The target is the IstB domain protein ATP-binding protein, from Bacteria.

Target sequence: MADKINVKLVLELRQANMSQRAIAASRHAALVNVYYEKRGLDRDMILTLGNCGFIEKNQPVVFNGFTGSGKSYLACAIGRQACMQGFRTRYIRVPDLMQLLSEASLDVHGRAKLLKKFSGYRLLILDEWLLNDMTESEQHFIFELIERRYDCTSTIFCTQYKREDWHSRLGGGIHADAIMDRIVHTAAWVYSGDINMRELQAKGAES

Starting binder sequence: MSEEVESFRRGLKEKKGKIFRAYAYDRKDKLIAYLEIKDGEITKAFMKDVDLSPEEVIELFVKTDFPPGTNLEQTLE

Predicted starting complex, target first:
């Protein structure tokens, strides 16, 4: 069943569009600056990622420390720039991808079609990476996806989980090792710390 | 129209003949918003169940101001 969109939220965005445009642009820059000030060392990396050179190098990117607000402002901004350079981009939350996998598995060839689809995006942004424990079937699908994308595409992983937690959350086996070797070794790591994005949005809205 | 949107449209105008398409999906992969731009001009724009202007739709996509649970796809071909 299709979920109904939140009409009240859409109308509020419409009513506030002009002031929210100015506020959103200011908040986006302010949020980036807060991350730079807290992390200092990541500013050049974020600016370099905006040039999308990592895509031409087939380099993964890990945004670590982003909370479960469901939005990765920096990752989405980079995705838009990638599209401008002709790179097909897709943003999806991993739990939603696993739901699609569950549904696709009901069809003959459905799983293979889903795997081919998500392997083909030149930039894939996986939000809420490792949020949920994965079933064996989900672990296998993720391994196949990462394998197909390795060294021919780029993937951005947005997660709250530290590098040390990844092996266990990927199932702890040989596939977990292989996935981590393809990501951790080559990725650009961007740390956002303890900033609560929802709390920052609330403060910006009150102003 | 925000400066971010204007910069985006200007960049798309330089991609002559290419069509930019953006899709917003709900959690069940059902389309809830769509935007199509050719040569910097919006050729299609809608939000499901809400009558938004093309300018309002492009702002939603550029600002990524969709409700929680929205998944996105973007292409230039």
């Amino acid at each position: 069943m299709a979920d109904k969109i939140n009409v009240k939220l859409v109308l509020e965005l419409r009513q506030a569009n002009m002031s929210q445009r100015a506020i959103a642009a200011s908040r986006h820059a302010a949020l980036v600056n807060v991350y730079y000030e807290k992390r200092g060392l990541d500013r050049d990396m974020i600016l370099t990622l905006g040039n999308c050179g990592f895509i031409e190098k087939n380099q993964p990117v890990v945004f670590n420390g982003f909370t479960g607000s469901g939005k990765s402002y920096l990752a989405c901004a980079i995705g838009r720039q990638a599209c401008m350079q002709g790179f097909r981009t897709r943003y999806i939350r991993v739990p939603d991808l696993m739901q699609l996998l569950s549904e696709a598995s009901l069809d003959v060839h459905g799983r293979a079609k889903l795997l081919k689809k998500f392997s083909g995006y030149r930039l894939l942004i996986l939000d809420e990476w490792l949020l949920n424990d994965m079933t064996e079937s989900e672990q296998h699908f993720i391994f196949e996806l990462i394998e197909r994308r390795y060294d021919c595409t780029s993937t951005i992983f947005c997660t709250q989980y530290k590098r040390e937690d990844w092996h266990s959350r990927l199932g702890g086996g040989i596939h977990a090792d292989a996935i981590m070797d393809r990501i951790v070794h080559t990725a650009a790591w961007v740390y956002s710390g303890d900033i609560n994005m929802r709390e920052l949005q609330a403060k910006g809205a009150e102003s | 129209m925000s400066e971010e949107v204007e910069s985006f449209r200007r960049g798309l105008k330089e991609k002559k003949g290419k069509i930019f398409r953006a899709y917003a999906y709900d959690r069940k992969d059902k389309l809830i918003a769509y935007l199509e731009i050719k040569d910097g001009e919006i050729t299609k724009a809608f939000m499901k169940d809400v009558d938004l202007s093309p300018e309002e739709v492009i702002e939603l996509f550029v600002k990524t101001d969709f409700p929680p649970g929205t998944n996105l796809e973007q292409t230039l071909e």

All structures and binding effects described here are model predictions, and experiments might show something different.

## Trial 1: L76M

The mutation L76M, near the end of the binder's fourth strand, was computed to be favorable. The original leucine only grazed the target's Cys83, Met84 and Gly86, whereas methionine settled against Cys83 and Met84, two sulfur-containing residues on a target helix. Methionine is longer than leucine and unbranched, which probably let it reach and conform to this nonpolar patch.

The binder also moved a little on the target, and its Asn71 lost a hydrogen bond to the target's Asp96. The design came out ahead despite that loss, so it became the parent, the best design so far, on which the next mutation was made.

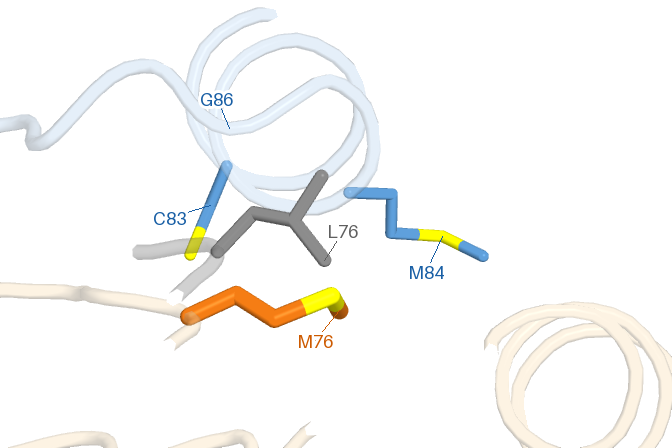
L76M beside the target's Cys83, Met84 and Gly86, with the old side chain in gray, the new one in orange and target residues in blue. The close-ups each come from a single predicted structure, whose polar contacts are dashed; the text counts only contacts that most of the models share.

## Trial 2: N71L

N71L, earlier in the same strand, was computed to be strongly unfavorable. In the parent, the binder's Asn71 rested against the target's Ile92. With leucine there, the binder could no longer be placed on the target with confidence, so there were no new contacts to compare.

Leucine might seem a natural partner for an isoleucine, but this position also lay close to polar groups. In the starting design, the asparagine had formed hydrogen bonds with the backbone of the target's Arg93 and with Asp96. A hydrocarbon side chain can make neither, which may explain the result. Asn71 was retained.

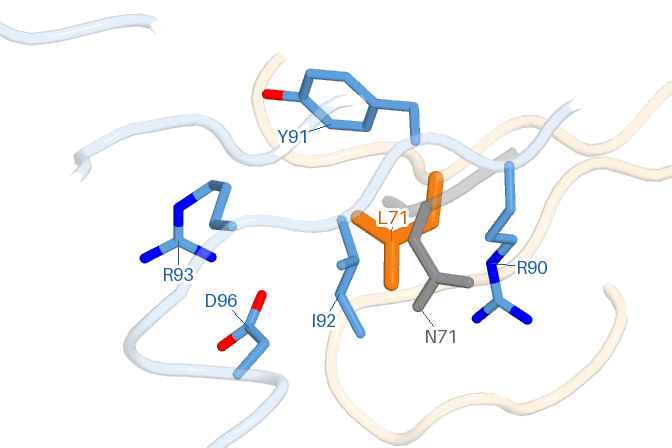
N71L with the target's Arg90, Tyr91, Ile92, Arg93 and Asp96.

## Trial 3: L72N

Changing the next residue along, L72N, was also computed to be strongly unfavorable. The binder's Leu72 had shared a main-chain hydrogen bond with the target's Tyr91, part of the pairing between the binder's fourth strand and a target strand. The mutant gave no reliable binding arrangement.

Asparagine has the same backbone groups as leucine, so that contact alone does not explain the loss. It is, however, polar and less inclined to form a strand, and it may have unsettled the segment that presents those groups to the target. The mutation was dropped.

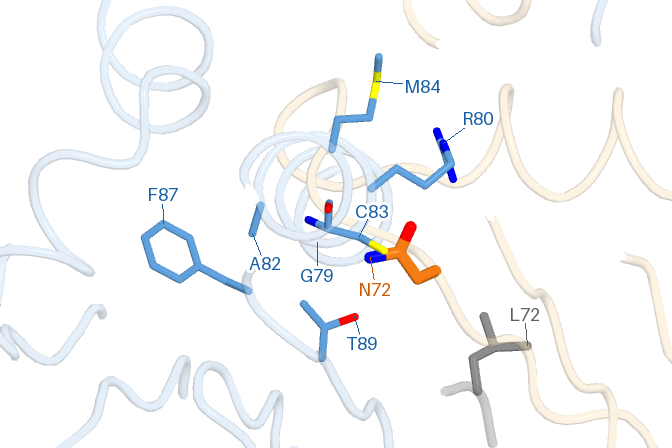
L72N, overlaid on the parent's pose, with target residues including Arg80, Cys83, Met84 and Thr89.

## Trial 4: N71D

For N71D, the computed effect was strongly unfavorable. The parent's Asn71 lay against the target's Ile92, while the aspartate version had no dependable placement at all.

Aspartate is almost the same shape as asparagine, but it carries a negative charge and lacks the amide's hydrogen-bond donor. That could be costly beside nonpolar Ile92 and near the target's acidic Asp96. Together with the leucine result, this suggested that the position needed a neutral side chain able to donate hydrogen bonds. The parent was unchanged.

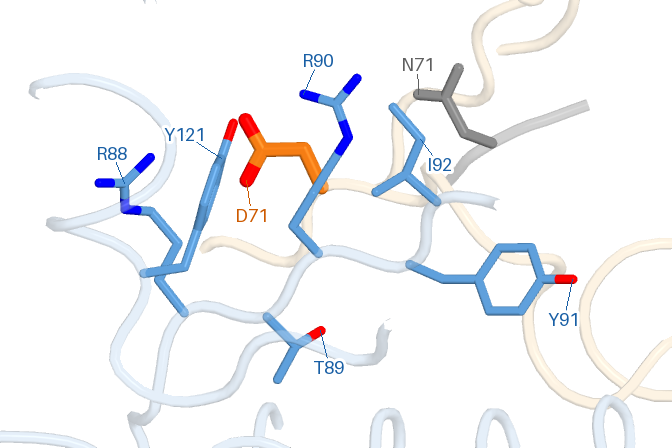
N71D, overlaid on the parent's pose, near the target's Arg88, Arg90, Tyr91, Ile92 and Tyr121.

## Trial 5: D29P

In the loop after the binder's first strand, D29P was computed to be strongly unfavorable. The binder's Asp29 had formed salt bridges with the target's Arg90 and Lys117 and leaned against Leu100. With proline, the prediction did not settle on a credible complex.

Proline removes the negative charge that complemented those basic residues. Its ring also restricts the backbone and may have reshaped the loop, and this trial could not separate the two effects. The mutation was not kept.

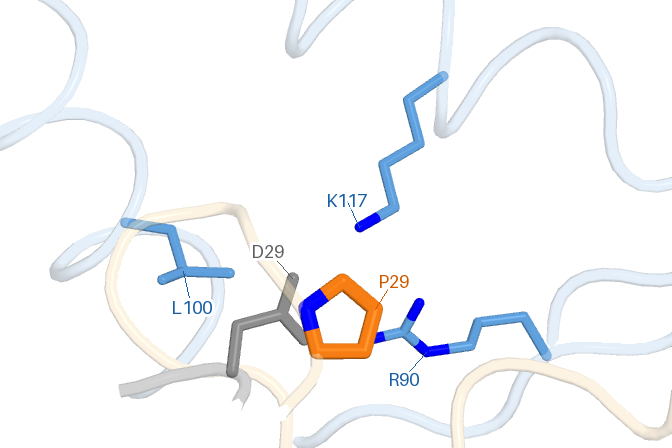
D29P, overlaid on the parent's pose, with the target's Arg90, Leu100 and Lys117.

## Trial 6: E4Y

E4Y, in the binder's first helix, was computed to be unfavorable. Glutamate had only brushed the target's Arg14, and tyrosine made similarly faint contact with Ala29 and Val32, so the large ring found no real pocket.

The binder shifted as well. Its Lys15 gained a hydrogen bond to the backbone of the target's Met84, while its Met76 came away from Cys83. Losing that nonpolar contact may have mattered more than anything at position 4 itself, where the contacts explained little. Glu4 stayed.

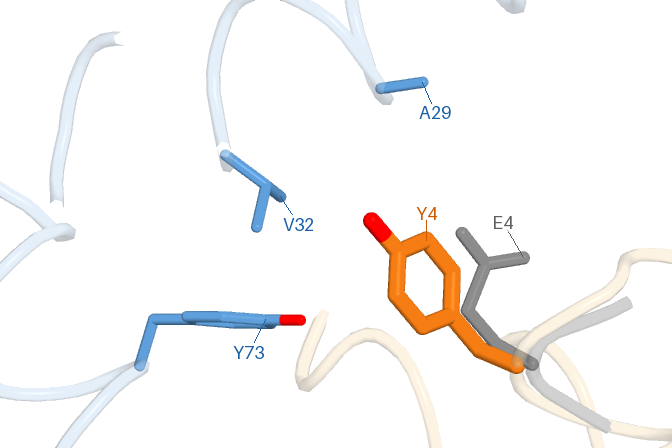
E4Y with the target's Ala29, Val32 and Tyr73, the parent being overlaid on the mutant's pose.

## Trial 7: F20I

The first-strand mutation F20I was computed to be strongly unfavorable. The binder's Phe20 had sat against the target's Cys83, and with isoleucine in its place the binder's position on the target became uncertain.

Both side chains are hydrophobic, so nonpolar character alone was evidently not enough. Isoleucine is shorter and branches close to the backbone, and it probably could not cover Cys83 as the flat ring did. The ring may also have supported the binder's own fold. Phe20 was retained.

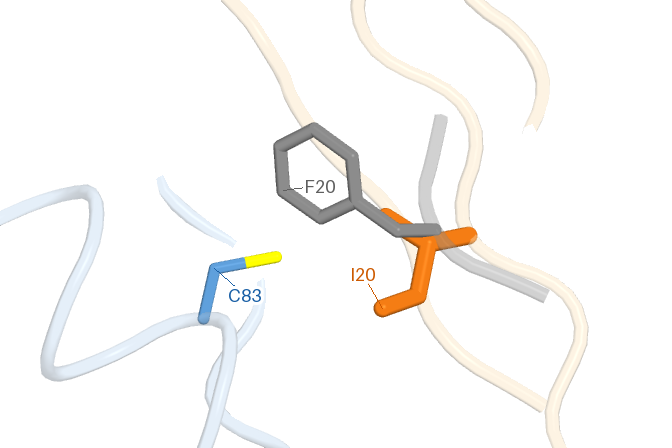
F20I, overlaid on the parent's pose, next to the target's Cys83.

## Trial 8: D29E

At loop position 29, D29E was computed to be favorable. Glutamate kept the same partners as aspartate, forming salt bridges with the target's Arg90 and Lys117 and touching Leu100. Its extra methylene group plausibly let the charge reach them with less constraint on the rest of the binder.

The complex adjusted accordingly or for other reasons. The binder's Asn71 recovered its hydrogen bond to the target's Asp96, and Leu72 came to rest against Tyr91, although Thr64 lost its hydrogen bond to Arg80. The benefit may therefore have come partly from better seating of the fourth strand. This design, carrying L76M and D29E, became the parent.

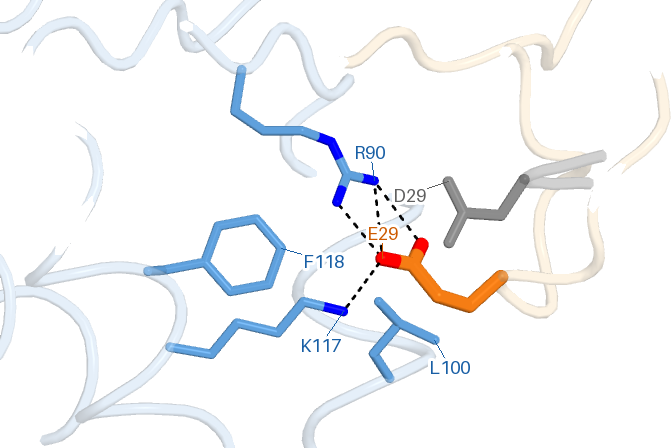
D29E with the target's Arg90, Leu100, Lys117 and Phe118.

## Trial 9: Q74W

Q74W, in the middle of the fourth strand, was computed to be favorable. The binder's Gln74 had lain against the target's Arg80 and Cys83 and made a main-chain hydrogen bond with Thr89. Tryptophan preserved all of this and, with some movement of the binder, extended its side-chain contact to the target's Cys76, Gly79, Thr89 and Tyr91.

These residues line a space between a target helix and the neighboring strand. Gly79 has no side chain, which probably left room for the broad indole ring to cover surface that glutamine could not. Q74W joined L76M and D29E in the new parent.

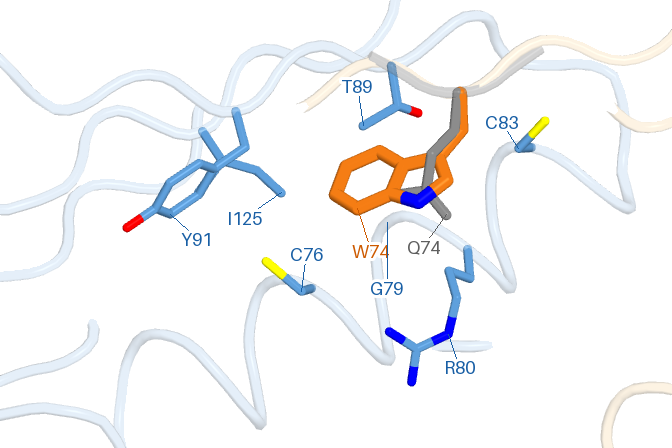
Q74W among the target's Cys76, Gly79, Arg80, Cys83, Thr89 and Tyr91, the parent being overlaid on the mutant's pose.

## Trial 10: T64N

T64N, in the loop after the binder's second helix, was computed to be about neutral. In the current parent, Thr64 touched the target's Cys76 and again hydrogen-bonded to Arg80. Asparagine only skimmed Ser72, Tyr73 and Cys76, and the binder moved somewhat.

Since giving up the threonine's contacts cost so little, they were probably not essential. With no clear gain, the parent kept Thr64.

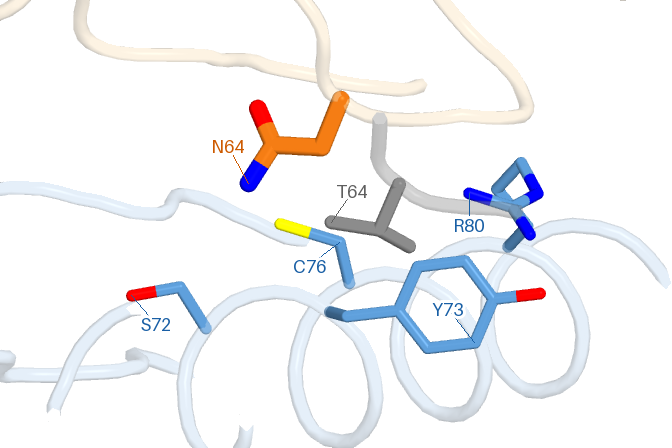
T64N with the target's Ser72, Tyr73, Cys76 and Arg80.

## Trial 11: E73Q

Back in the fourth strand, E73Q was computed to be strongly unfavorable. The binder's Glu73 had formed a salt bridge with the target's Arg88 and nestled against Arg90 and Tyr121. Glutamine lost these contacts and instead met Tyr91 in an altered binding arrangement, in which the binder's Thr75 also parted from Arg88.

Glutamine closely matches glutamate in size, so the missing charge was the likely cause. An acid beside these arginines appeared to help hold the strand in place. The mutation was discarded.

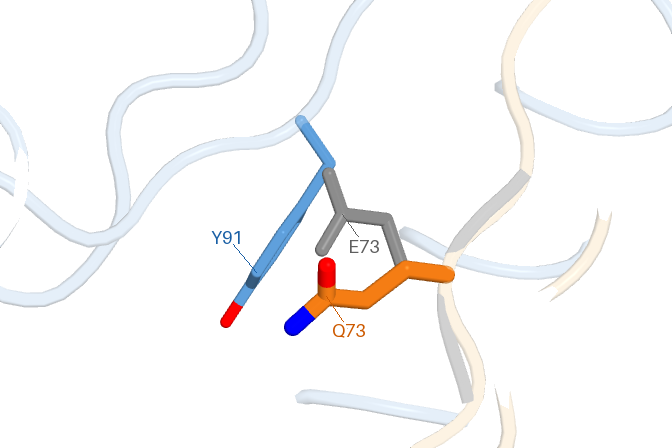
E73Q and the target's Tyr91, the parent being overlaid on the mutant's pose.

## Trial 12: E3D

The computed effect of E3D, near the start of the binder's first helix, was essentially neutral. Neither glutamate nor aspartate made a lasting contact with the target, although the binder's placement changed. Shortening an acidic side chain outside the interface apparently left little to gain or lose, and Glu3 remained.

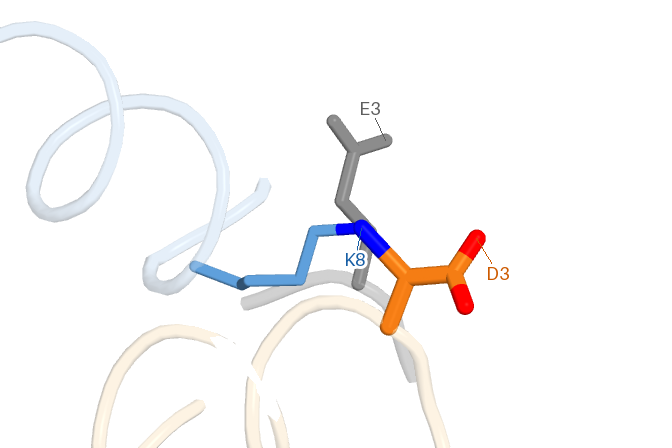
E3D and the target's Lys8, the parent being overlaid on the mutant's pose.

## Trial 13: L72M

L72M, in the fourth strand, was computed to make little difference. Like leucine, methionine used its backbone to hydrogen-bond with the target's Arg90 and with the main chain of Tyr91, and its side chain lay against Tyr91.

Set beside the large loss with asparagine in an earlier parent, this suggested that position 72 needed a nonpolar side chain compatible with a strand, with some freedom in its exact shape. The parent kept Leu72.

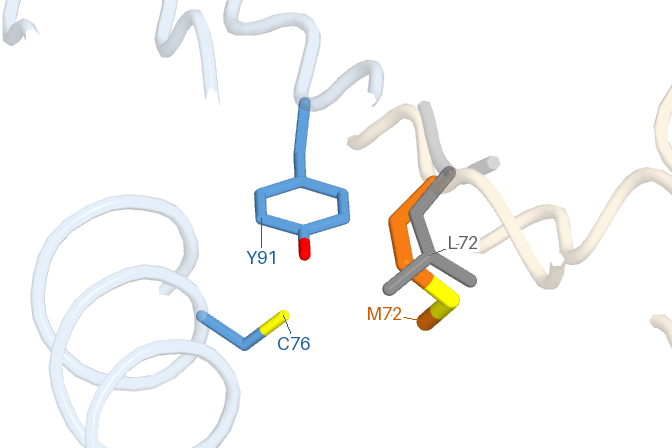
L72M with the target's Cys76 and Tyr91.

## Trial 14: T64W

Placing a large ring in the binder's loop with T64W was computed to be roughly neutral. Threonine had contacted the target's Cys76 and hydrogen-bonded to Arg80. Tryptophan gave up that bond and spread over Ser72, Cys76 and Tyr91 as the binder shifted.

The added surface may have offset the lost bond. Since asparagine was tolerated too, a simpler reading was that this position had little influence. The mutation was not carried forward.

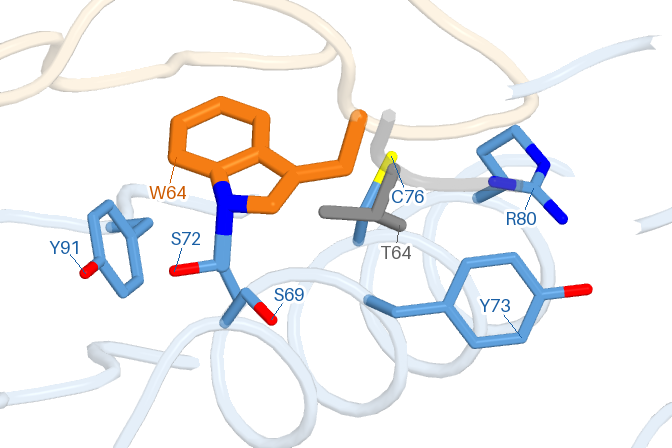
T64W with target residues including Ser72, Cys76, Arg80 and Tyr91.

## Trial 15: D65E

D65E, in the same loop, was computed to be neither favorable nor unfavorable. The binder moved somewhat, but neither acid engaged the target consistently. The same lengthening had helped at position 29, where basic partners were within reach, while here it found no such partner. Asp65 stayed.

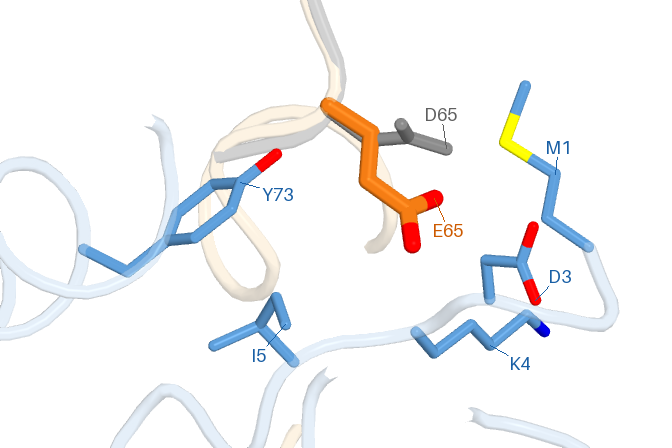
D65E with the target's Met1, Asp3, Lys4, Ile5 and Tyr73, the parent being overlaid on the mutant's pose.

## Trial 16: K63M

At the end of the binder's second helix, K63M was computed to have no clear effect. Lysine had only glancing contact with the target's Tyr73, and methionine lightly touched Arg21 and Tyr73. Neither side chain was closely engaged, which probably explained why removing the charge mattered so little. The parent was retained.

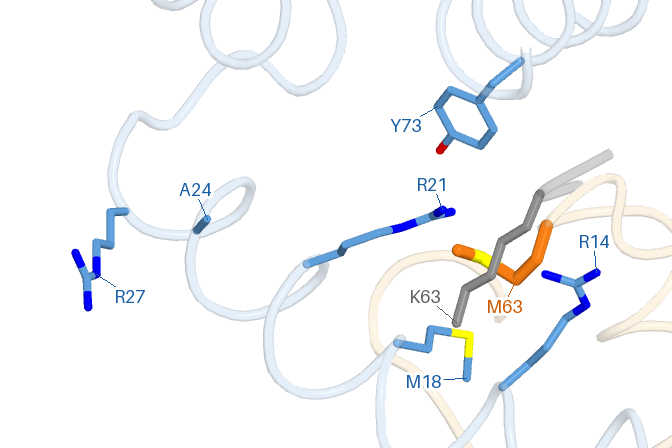
K63M with target residues including Arg21 and Tyr73.

## The final design and what the target favors

The best design overall was the one from trial 9, which combined L76M, D29E and Q74W. It was computed to be much more favorable than the starting binder, and its interface was predicted with confidence.

Final binder sequence: MSEEVESFRRGLKEKKGKIFRAYAYDRKEKLIAYLEIKDGEITKAFMKDVDLSPEEVIELFVKTDFPPGTNLEWTME

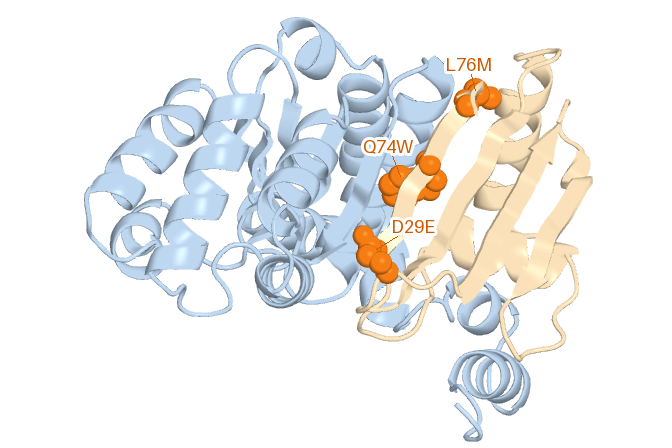
The whole final complex, with the target in pale blue, the binder in pale orange and the side chains that differ from the start as orange spheres.

The predictions favored a binder strand paired with the target's Thr89 to Arg93 segment through the backbone of binder positions 72 and 74. Along that strand, they favored asparagine at 71 for hydrogen bonds to the target's Arg93 backbone and Asp96, leucine or methionine at 72 against Tyr91, and a negative charge at 73 facing Arg88. A second acid at binder position 29, preferably glutamate, suited the target's Arg90 and Lys117.

The target helix running from Cys76 to Met84 was best matched by large nonpolar side chains: tryptophan at binder position 74 over Gly79, phenylalanine at 20 against Cys83, and methionine at 76 against Met84. Binder positions 3, 63, 64 and 65 tolerated the substitutions tried but offered no predicted gain.

The predictions argued most strongly against replacing the amide at binder position 71 with leucine or aspartate, putting asparagine at 72, neutralizing 73, placing proline at 29 or exchanging the ring at 20 for isoleucine. Tyrosine at the peripheral position 4 was also disfavored, though less severely.